Interviewer: The target is the FMN-binding domain protein from Segatella buccae: MKGIKYLAAASMVAAAVVFMSASDSSISQSGDTTVVNTTLIGKNIRGFKGQTPVKIFIKDNKVVKVEALDNKETPKFFNRAKAVLAEFSGKSVSKADKMKVDGVSGATYSSKALIENVQTGLKYYKEQAKK

The starting antibody Fv, with its heavy chain (HC) and light chain (LC) each numbered sequentially, is: VH: QVQLVQSGAEVKKPGASVKVSCKAFGYTFTDYAIHWVRQAPGQGLEWVGWRVPQPEPPRYAQKFQGRVTMTRDTSISTAYMELSRLRSDDTAVYYCARRPKTVNNVFESWGQGTMVTVSS VL: DIQMTQSPSSVSASVGDRVTIACQASYYIADRVNWYQQRPGKAPQLLIYKADNLESGVPSRFSGSGSGTDFTLTINSLQPEDFATYYCQQSMQSPTTFGGGTKLEIK

Backbone model:
Amino acid sequence: MKGIKYLAAASMVAAAVVFMSASDSSISQSGDTTVVNTTLIGKNIRGFKGQTPVKIFIKDNKVVKVEALDNKETPKFFNRAKAVLAEFSGKSVSKADKMKVDGVSGATYSSKALIENVQTGLKYYKEQAKK
Amino acid sequence: QVQLVQSGAEVKKPGASVKVSCKAFGYTFTDYAIHWVRQAPGQGLEWVGWRVPQPEPPRYAQKFQGRVTMTRDTSISTAYMELSRLRSDDTAVYYCARRPKTVNNVFESWGQGTMVTVSS
Amino acid sequence: DIQMTQSPSSVSASVGDRVTIACQASYYIADRVNWYQQRPGKAPQLLIYKADNLESGVPSRFSGSGSGTDFTLTINSLQPEDFATYYCQQSMQSPTTFGGGTKLEIK
């Protein structure tokens, strides 16, 4: 990726942190299940206080479940926002990637960041499948 | 249809504040966030921040933290952006923009823009 | 912040030409790129969202492509009304950021 190369040249410390991992932890296999972790590919997706990374569990091109990872969102609002993740369970990847999911009123920043993390992860999964 | 109508041009001195209004028409104001984007003369577009109409905190670009305040009056479907401690490099056209309910940070509707000129 | 590098900064073309404008993100943004047209003295108008989706009312001569970090806007068979400035925008995260613009001028 050409842009990553230029970023690494622009800042040794920042570039090294971003691209030092030899294994892409964004996608892995656990048995017959593919796991997409949005920590890296979604690092710039922010809720209210910070990042809202997720793990997406995929089997046979269907979303099995989505788990929220540790984050700094206010627990009261984040617990309401997490409800959006259930909307993706049982959906094929192609449907889930394109679904129109509303955020949660009163937890707009957290819920929209969660939706964006999921759909970014599903897009990444589809991109890797084409390789 | 959806329309965002902004207040008129402002001329300010350095150190002053400016408050730009953005009145919304043609949709349920409380259902959508308003974003603010500025454009210095002859330059590109720069995001300033956004606010939902609900009583949730706004979010600002880091360079404007502490100088910008985004408010709204839902009774008149109007969003506001106030920028304080103005400098000459704050001279720009300031746009309000609305995004779709389900697609983040895509600006489908824009106000006409408000020119803010900061000069001695 | 994610920087968007847009090229070229300007291009001269004739009615009927095919024009391609490039945009590169400094970090992975999936398909979260949007394209805007801005005519002189006017607000930007959305052309394409999420890399390749045409906004309602936009002529089919406009198309977008790309994913990850490299994106393009293509205008097939340029029309007189297409002479404007074009901006890409990453919409994956706050702050959302724009490319520097491409001014499309009549030759």

Designer: All structures and outcomes here are computed rather than measured, so real binding may differ.

Interviewer: What does S to E at position 94, in LC CDR3, do?

Designer: Computed binding goes up sharply, and this variant becomes the working design. LC S94 only grazes target N44, and the glutamate has no steady partner. Meanwhile, HC N104 stops packing against target K112, as does LC Y28 against target E127. These contacts do not explain the gain.

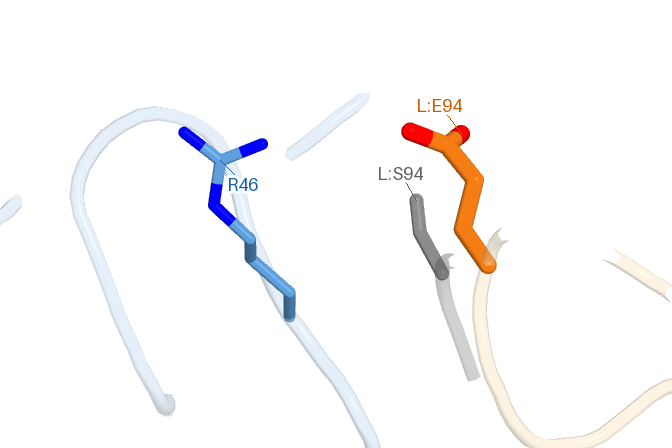
S to E at LC position 94 with target R46, showing the old side chain in gray, the new in orange and the target in blue. In every panel, a dashed line is a polar contact in that particular model; the discussion ignores those that don't recur across predictions.

Interviewer: And R to M at position 59, in HC CDR2?

Designer: That is predicted to impair binding. HC R59 lies against target Y109 and hydrogen bonds to the backbone of target G47. Methionine keeps the packing but loses the bond, which probably outweighs new contacts from HC W50 and LC E94 to target K112.

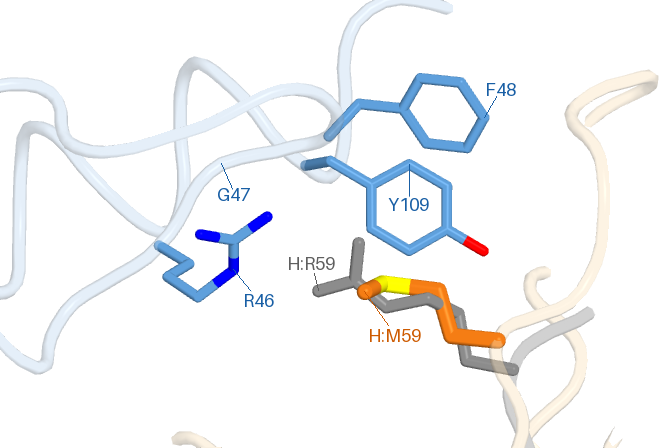
R to M at HC position 59, with target R46, G47, F48 and Y109.

Interviewer: In the same loop, what about E to I at position 56?

Designer: This variant is expected to be a much weaker binder. HC E56 rests against target G106 and T108, hydrogen bonding to the latter's backbone. The variant cannot be placed reliably on the target, perhaps because isoleucine's side chain offers that backbone no polar partner.

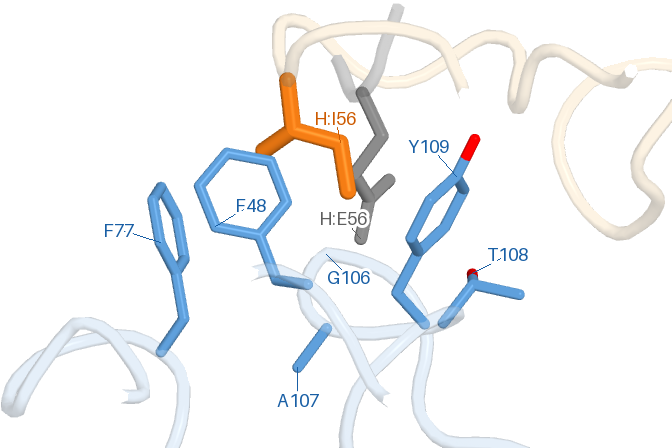
E to I at HC position 56, with target G106, A107, T108 and Y109.

Interviewer: How does R to G at position 59 of the HC fare?

Designer: Computed binding drops steeply, and no dependable pose emerges. Without a side chain, glycine presumably gives up both the bond to target G47 and the packing against target Y109.

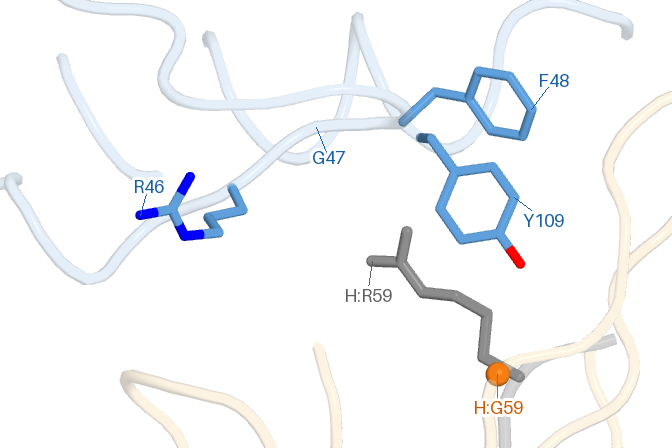
R to G at HC position 59, with target R46, G47, F48 and Y109.

Interviewer: What happens with R to E at position 32, in LC CDR1?

Designer: It is expected to reduce affinity greatly. LC R32 forms a salt bridge with target E116. The variant's placement is uncertain, but reversing the charge would likely turn that attraction into repulsion.

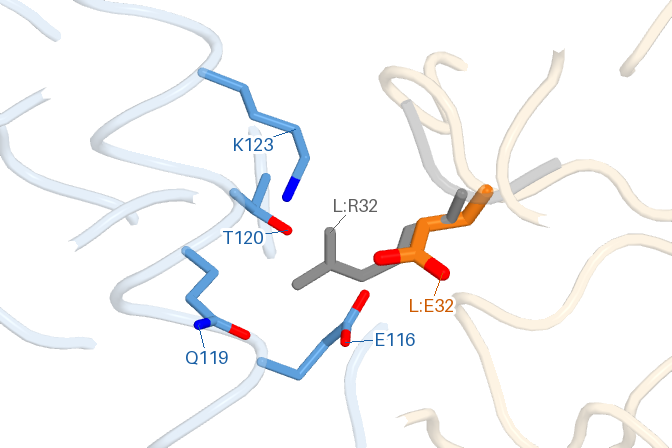
R to E at LC position 32, with target E116, Q119, T120 and K123.

Interviewer: And Q to R at position 93, in LC CDR3?

Designer: The replacement is predicted to impair binding severely. Both side chains pack against target N44 and hydrogen bond to it, and HC N104 regains contact with target K112, so the contacts leave the loss unexplained.

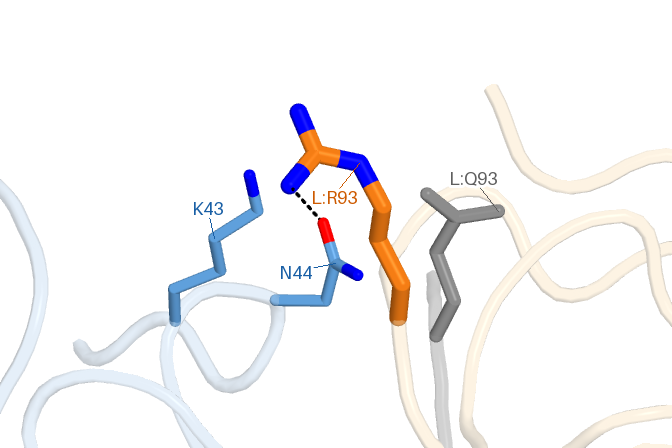
Q to R at LC position 93, with target K43 and N44.

Interviewer: What about T to N at position 102, in HC CDR3?

Designer: It is expected to enhance affinity and joins LC E94 in the working design. The threonine sits against target K100 and V101, whereas the asparagine only brushes target K112. Elsewhere, LC Y28 regains its packing against target E127. That may contribute, but the local contacts offer no clear reason.

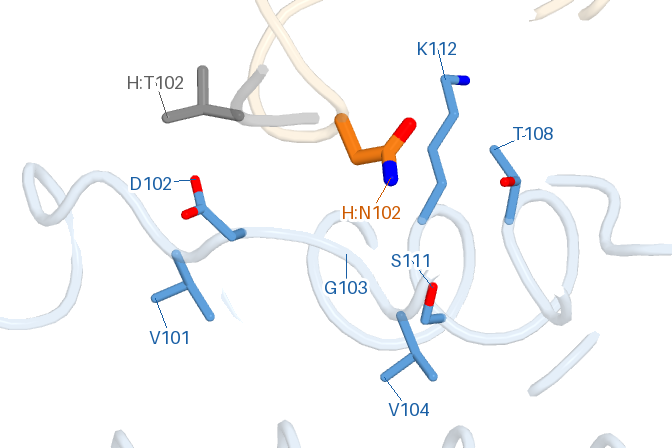
T to N at HC position 102, with target V101, D102 and K112.

Interviewer: How does M to W at position 92, in LC CDR3, turn out?

Designer: Computed binding falls a long way. LC M92 nestles against target I45 and T120, while the variant has no trustworthy pose. A flexible methionine may fit a space that a bulky, rigid ring cannot.

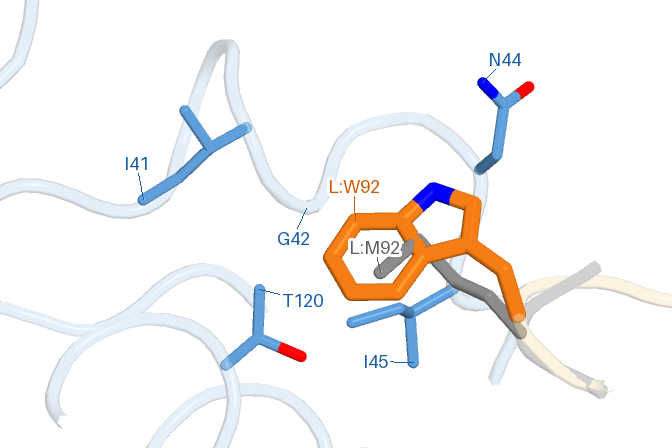
M to W at LC position 92, laid onto the earlier design's pose, with target I41, N44, I45 and T120.

Interviewer: What does R to M at position 59 of the HC do now that HC N102 is present?

Designer: The variant is expected to be a far weaker binder. Again methionine stays against target Y109 but loses the bond to target G47, and a salt bridge from LC E94 to target K112 does not compensate. Arginine's hydrogen bond seems worth having even beside the like charge of target R46.

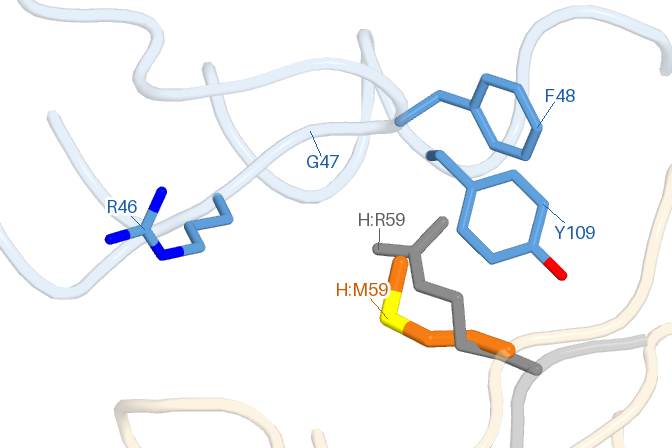
R to M at HC position 59, with target R46, G47, F48 and Y109.

Interviewer: And Y to I at position 28, in LC CDR1?

Designer: A large reduction in affinity is expected. LC Y28 packs against target I41, Y124 and E127, and hydrogen bonds to that glutamate. The variant's pose is unresolved, but isoloneucine-like aliphatic chemistry lacks both the broad ring and the hydroxyl that appear to suit this patch.

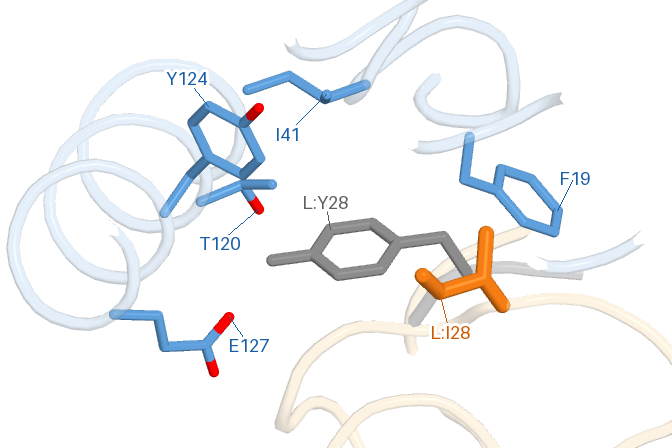
Y to I at LC position 28, with target I41, Y124 and E127.

Interviewer: What comes of Q to G at position 93 of the LC?

Designer: It is predicted to improve binding and is carried into the working design. Glycine gives up glutamine's hydrogen bond and most of its contact with target N44. However, the backbone of LC E94 now bonds to the backbone of target N44, and LC Y27 packs against target L40. Glycine may let the loop settle closer, which would also fit the poor result with bulky arginine.

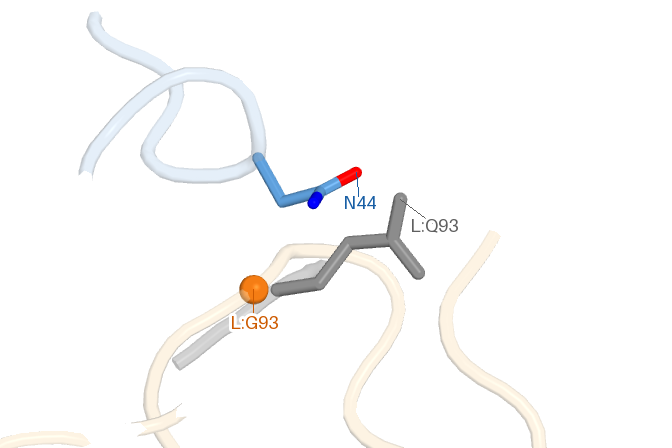
Q to G at LC position 93, with target N44.

Interviewer: How about Y to Q at position 27, in LC CDR1?

Designer: Computed binding goes down. The tyrosine lies against target L40 and K43 and bonds to the L40 backbone. Glutamine bonds to target N44 instead, and the backbone bond from LC E94 to that residue disappears. The new bond apparently cannot repay those losses.

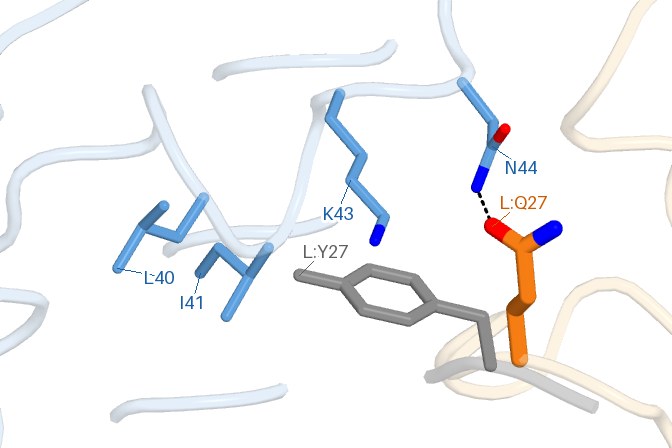
Y to Q at LC position 27, with target L40, I41, K43 and N44.

Interviewer: And E to Y at position 56 of the HC?

Designer: This is expected to be a weaker binder. Tyrosine spreads across target G106 through Y109 and makes backbone hydrogen bonds there. Yet glutamate's bond to the target T108 side chain goes, as does HC V52's packing against that threonine. The backbone bonds may explain why tyrosine costs less than isoleucine, though glutamate seems the better fit.

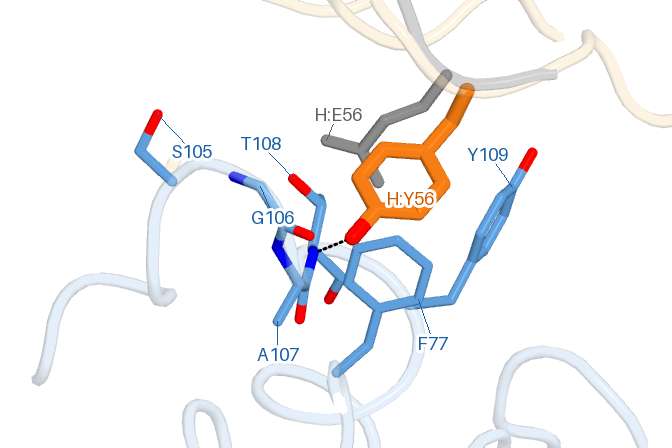
E to Y at HC position 56, with target G106, A107, T108 and Y109.

Interviewer: What does R to W at position 99, in HC CDR3, do?

Designer: Computed binding stays about level, so the working design keeps arginine. Its packing against target K112 dwindles to a glancing touch with tryptophan. Elsewhere, HC E56 gains packing and HC R59 bonds to the target F48 backbone, while bonds to target G106 and D102 and packing against target L40 are lost. These shifts may cancel out.

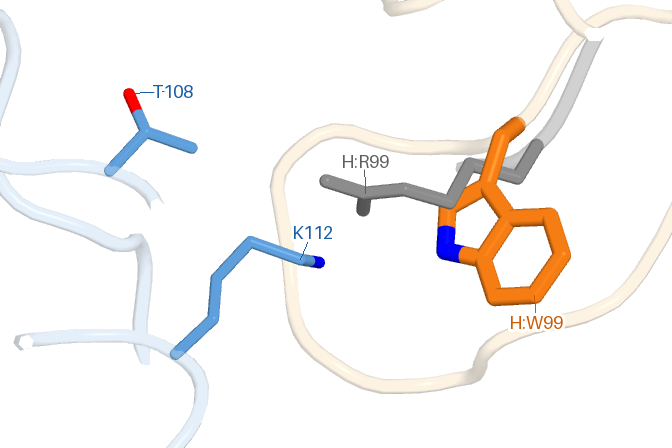
R to W at HC position 99, with target T108 and K112.

Interviewer: What about V to S at position 52, in HC CDR2?

Designer: It is expected to reduce affinity. Valine packs against target T108, whereas the smaller, polar serine only skims target T108 and Y109. HC Q54 gains a bond to target S105, and HC E56 trades its bond to target G106 for packing against target Y109. Losing valine's nonpolar contact is a plausible cause.

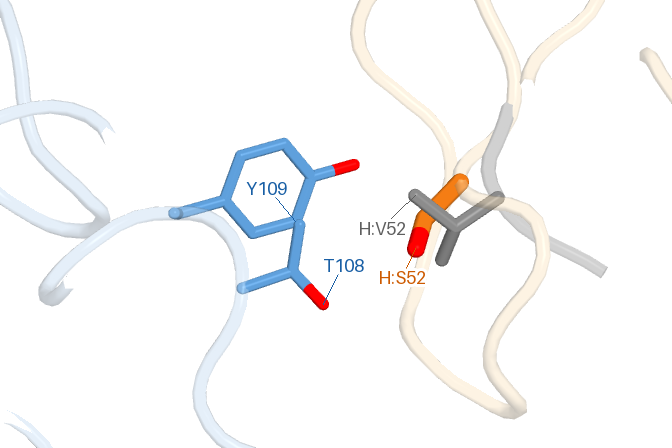
V to S at HC position 52, with target T108 and Y109.

Interviewer: And N to E at position 105, in HC CDR3?

Designer: Predicted affinity is essentially unchanged, and the replacement is not kept. The asparagine has no steady target contact. Glutamate adds a salt bridge to target K112, but HC N102 loses its bond to target D102, possibly offsetting it.

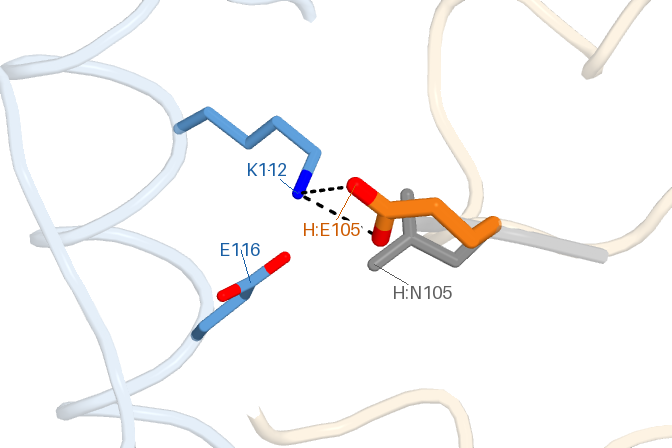
N to E at HC position 105, with target K112 and E116.

Interviewer: In that same loop, how does K to R at position 101 fare?

Designer: Computed binding hardly moves, so lysine stays. It only grazes target D102, while arginine forms a salt bridge there and a backbone hydrogen bond to target K112. Such polar contacts may gain little over contact with water.

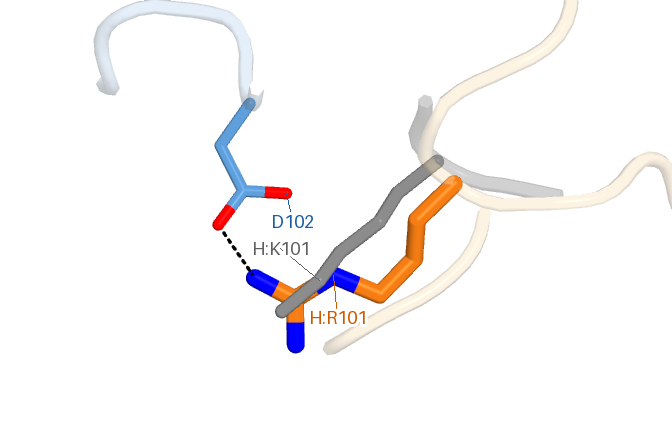
K to R at HC position 101, with target D102.

Interviewer: Which design comes out best overall?

Designer: The working design with LC E94, HC N102 and LC G93 has a confidently modelled interface and is expected to be a much stronger binder than the start. Its sequence is: VH: QVQLVQSGAEVKKPGASVKVSCKAFGYTFTDYAIHWVRQAPGQGLEWVGWRVPQPEPPRYAQKFQGRVTMTRDTSISTAYMELSRLRSDDTAVYYCARRPKNVNNVFESWGQGTMVTVSS VL: DIQMTQSPSSVSASVGDRVTIACQASYYIADRVNWYQQRPGKAPQLLIYKADNLESGVPSRFSGSGSGTDFTLTINSLQPEDFATYYCQQSMGEPTTFGGGTKLEIK

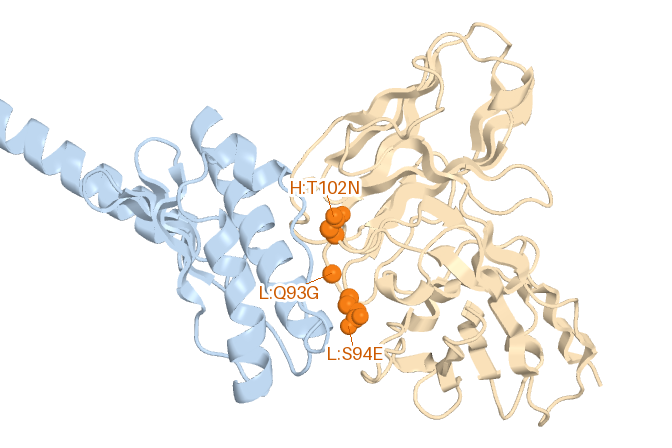
The whole final complex, with the target in pale blue, the binder in pale orange and side chains that differ from the start as orange spheres.

Interviewer: So what does this target want from a binder?

Designer: In HC CDR2, the predictions favor hydrogen bonds to the target backbone, supported by packing: glutamate at 56 for target G106 and T108, arginine at 59 for target G47 and Y109, and nonpolar valine at 52 for target T108.

In the LC, they favor tyrosine at 27 for target L40 and K43, tyrosine at 28 for target I41, Y124 and E127, a positive charge at 32 for target E116, and flexible methionine at 92 for target I45 and T120. Glycine suits LC position 93, beside target N44. LC E94 and HC N102 are favored for less clear reasons, though in the final design the asparagine packs against target K100 and bonds to target D102.

Extra salt bridges from HC positions 101 and 105 bring no clear predicted benefit. The predictions argue against bulkier residues at LC positions 92 and 93, a negative charge at LC position 32, removing the rings at LC positions 27 and 28, and giving up the hydrogen bonds of HC E56 and R59.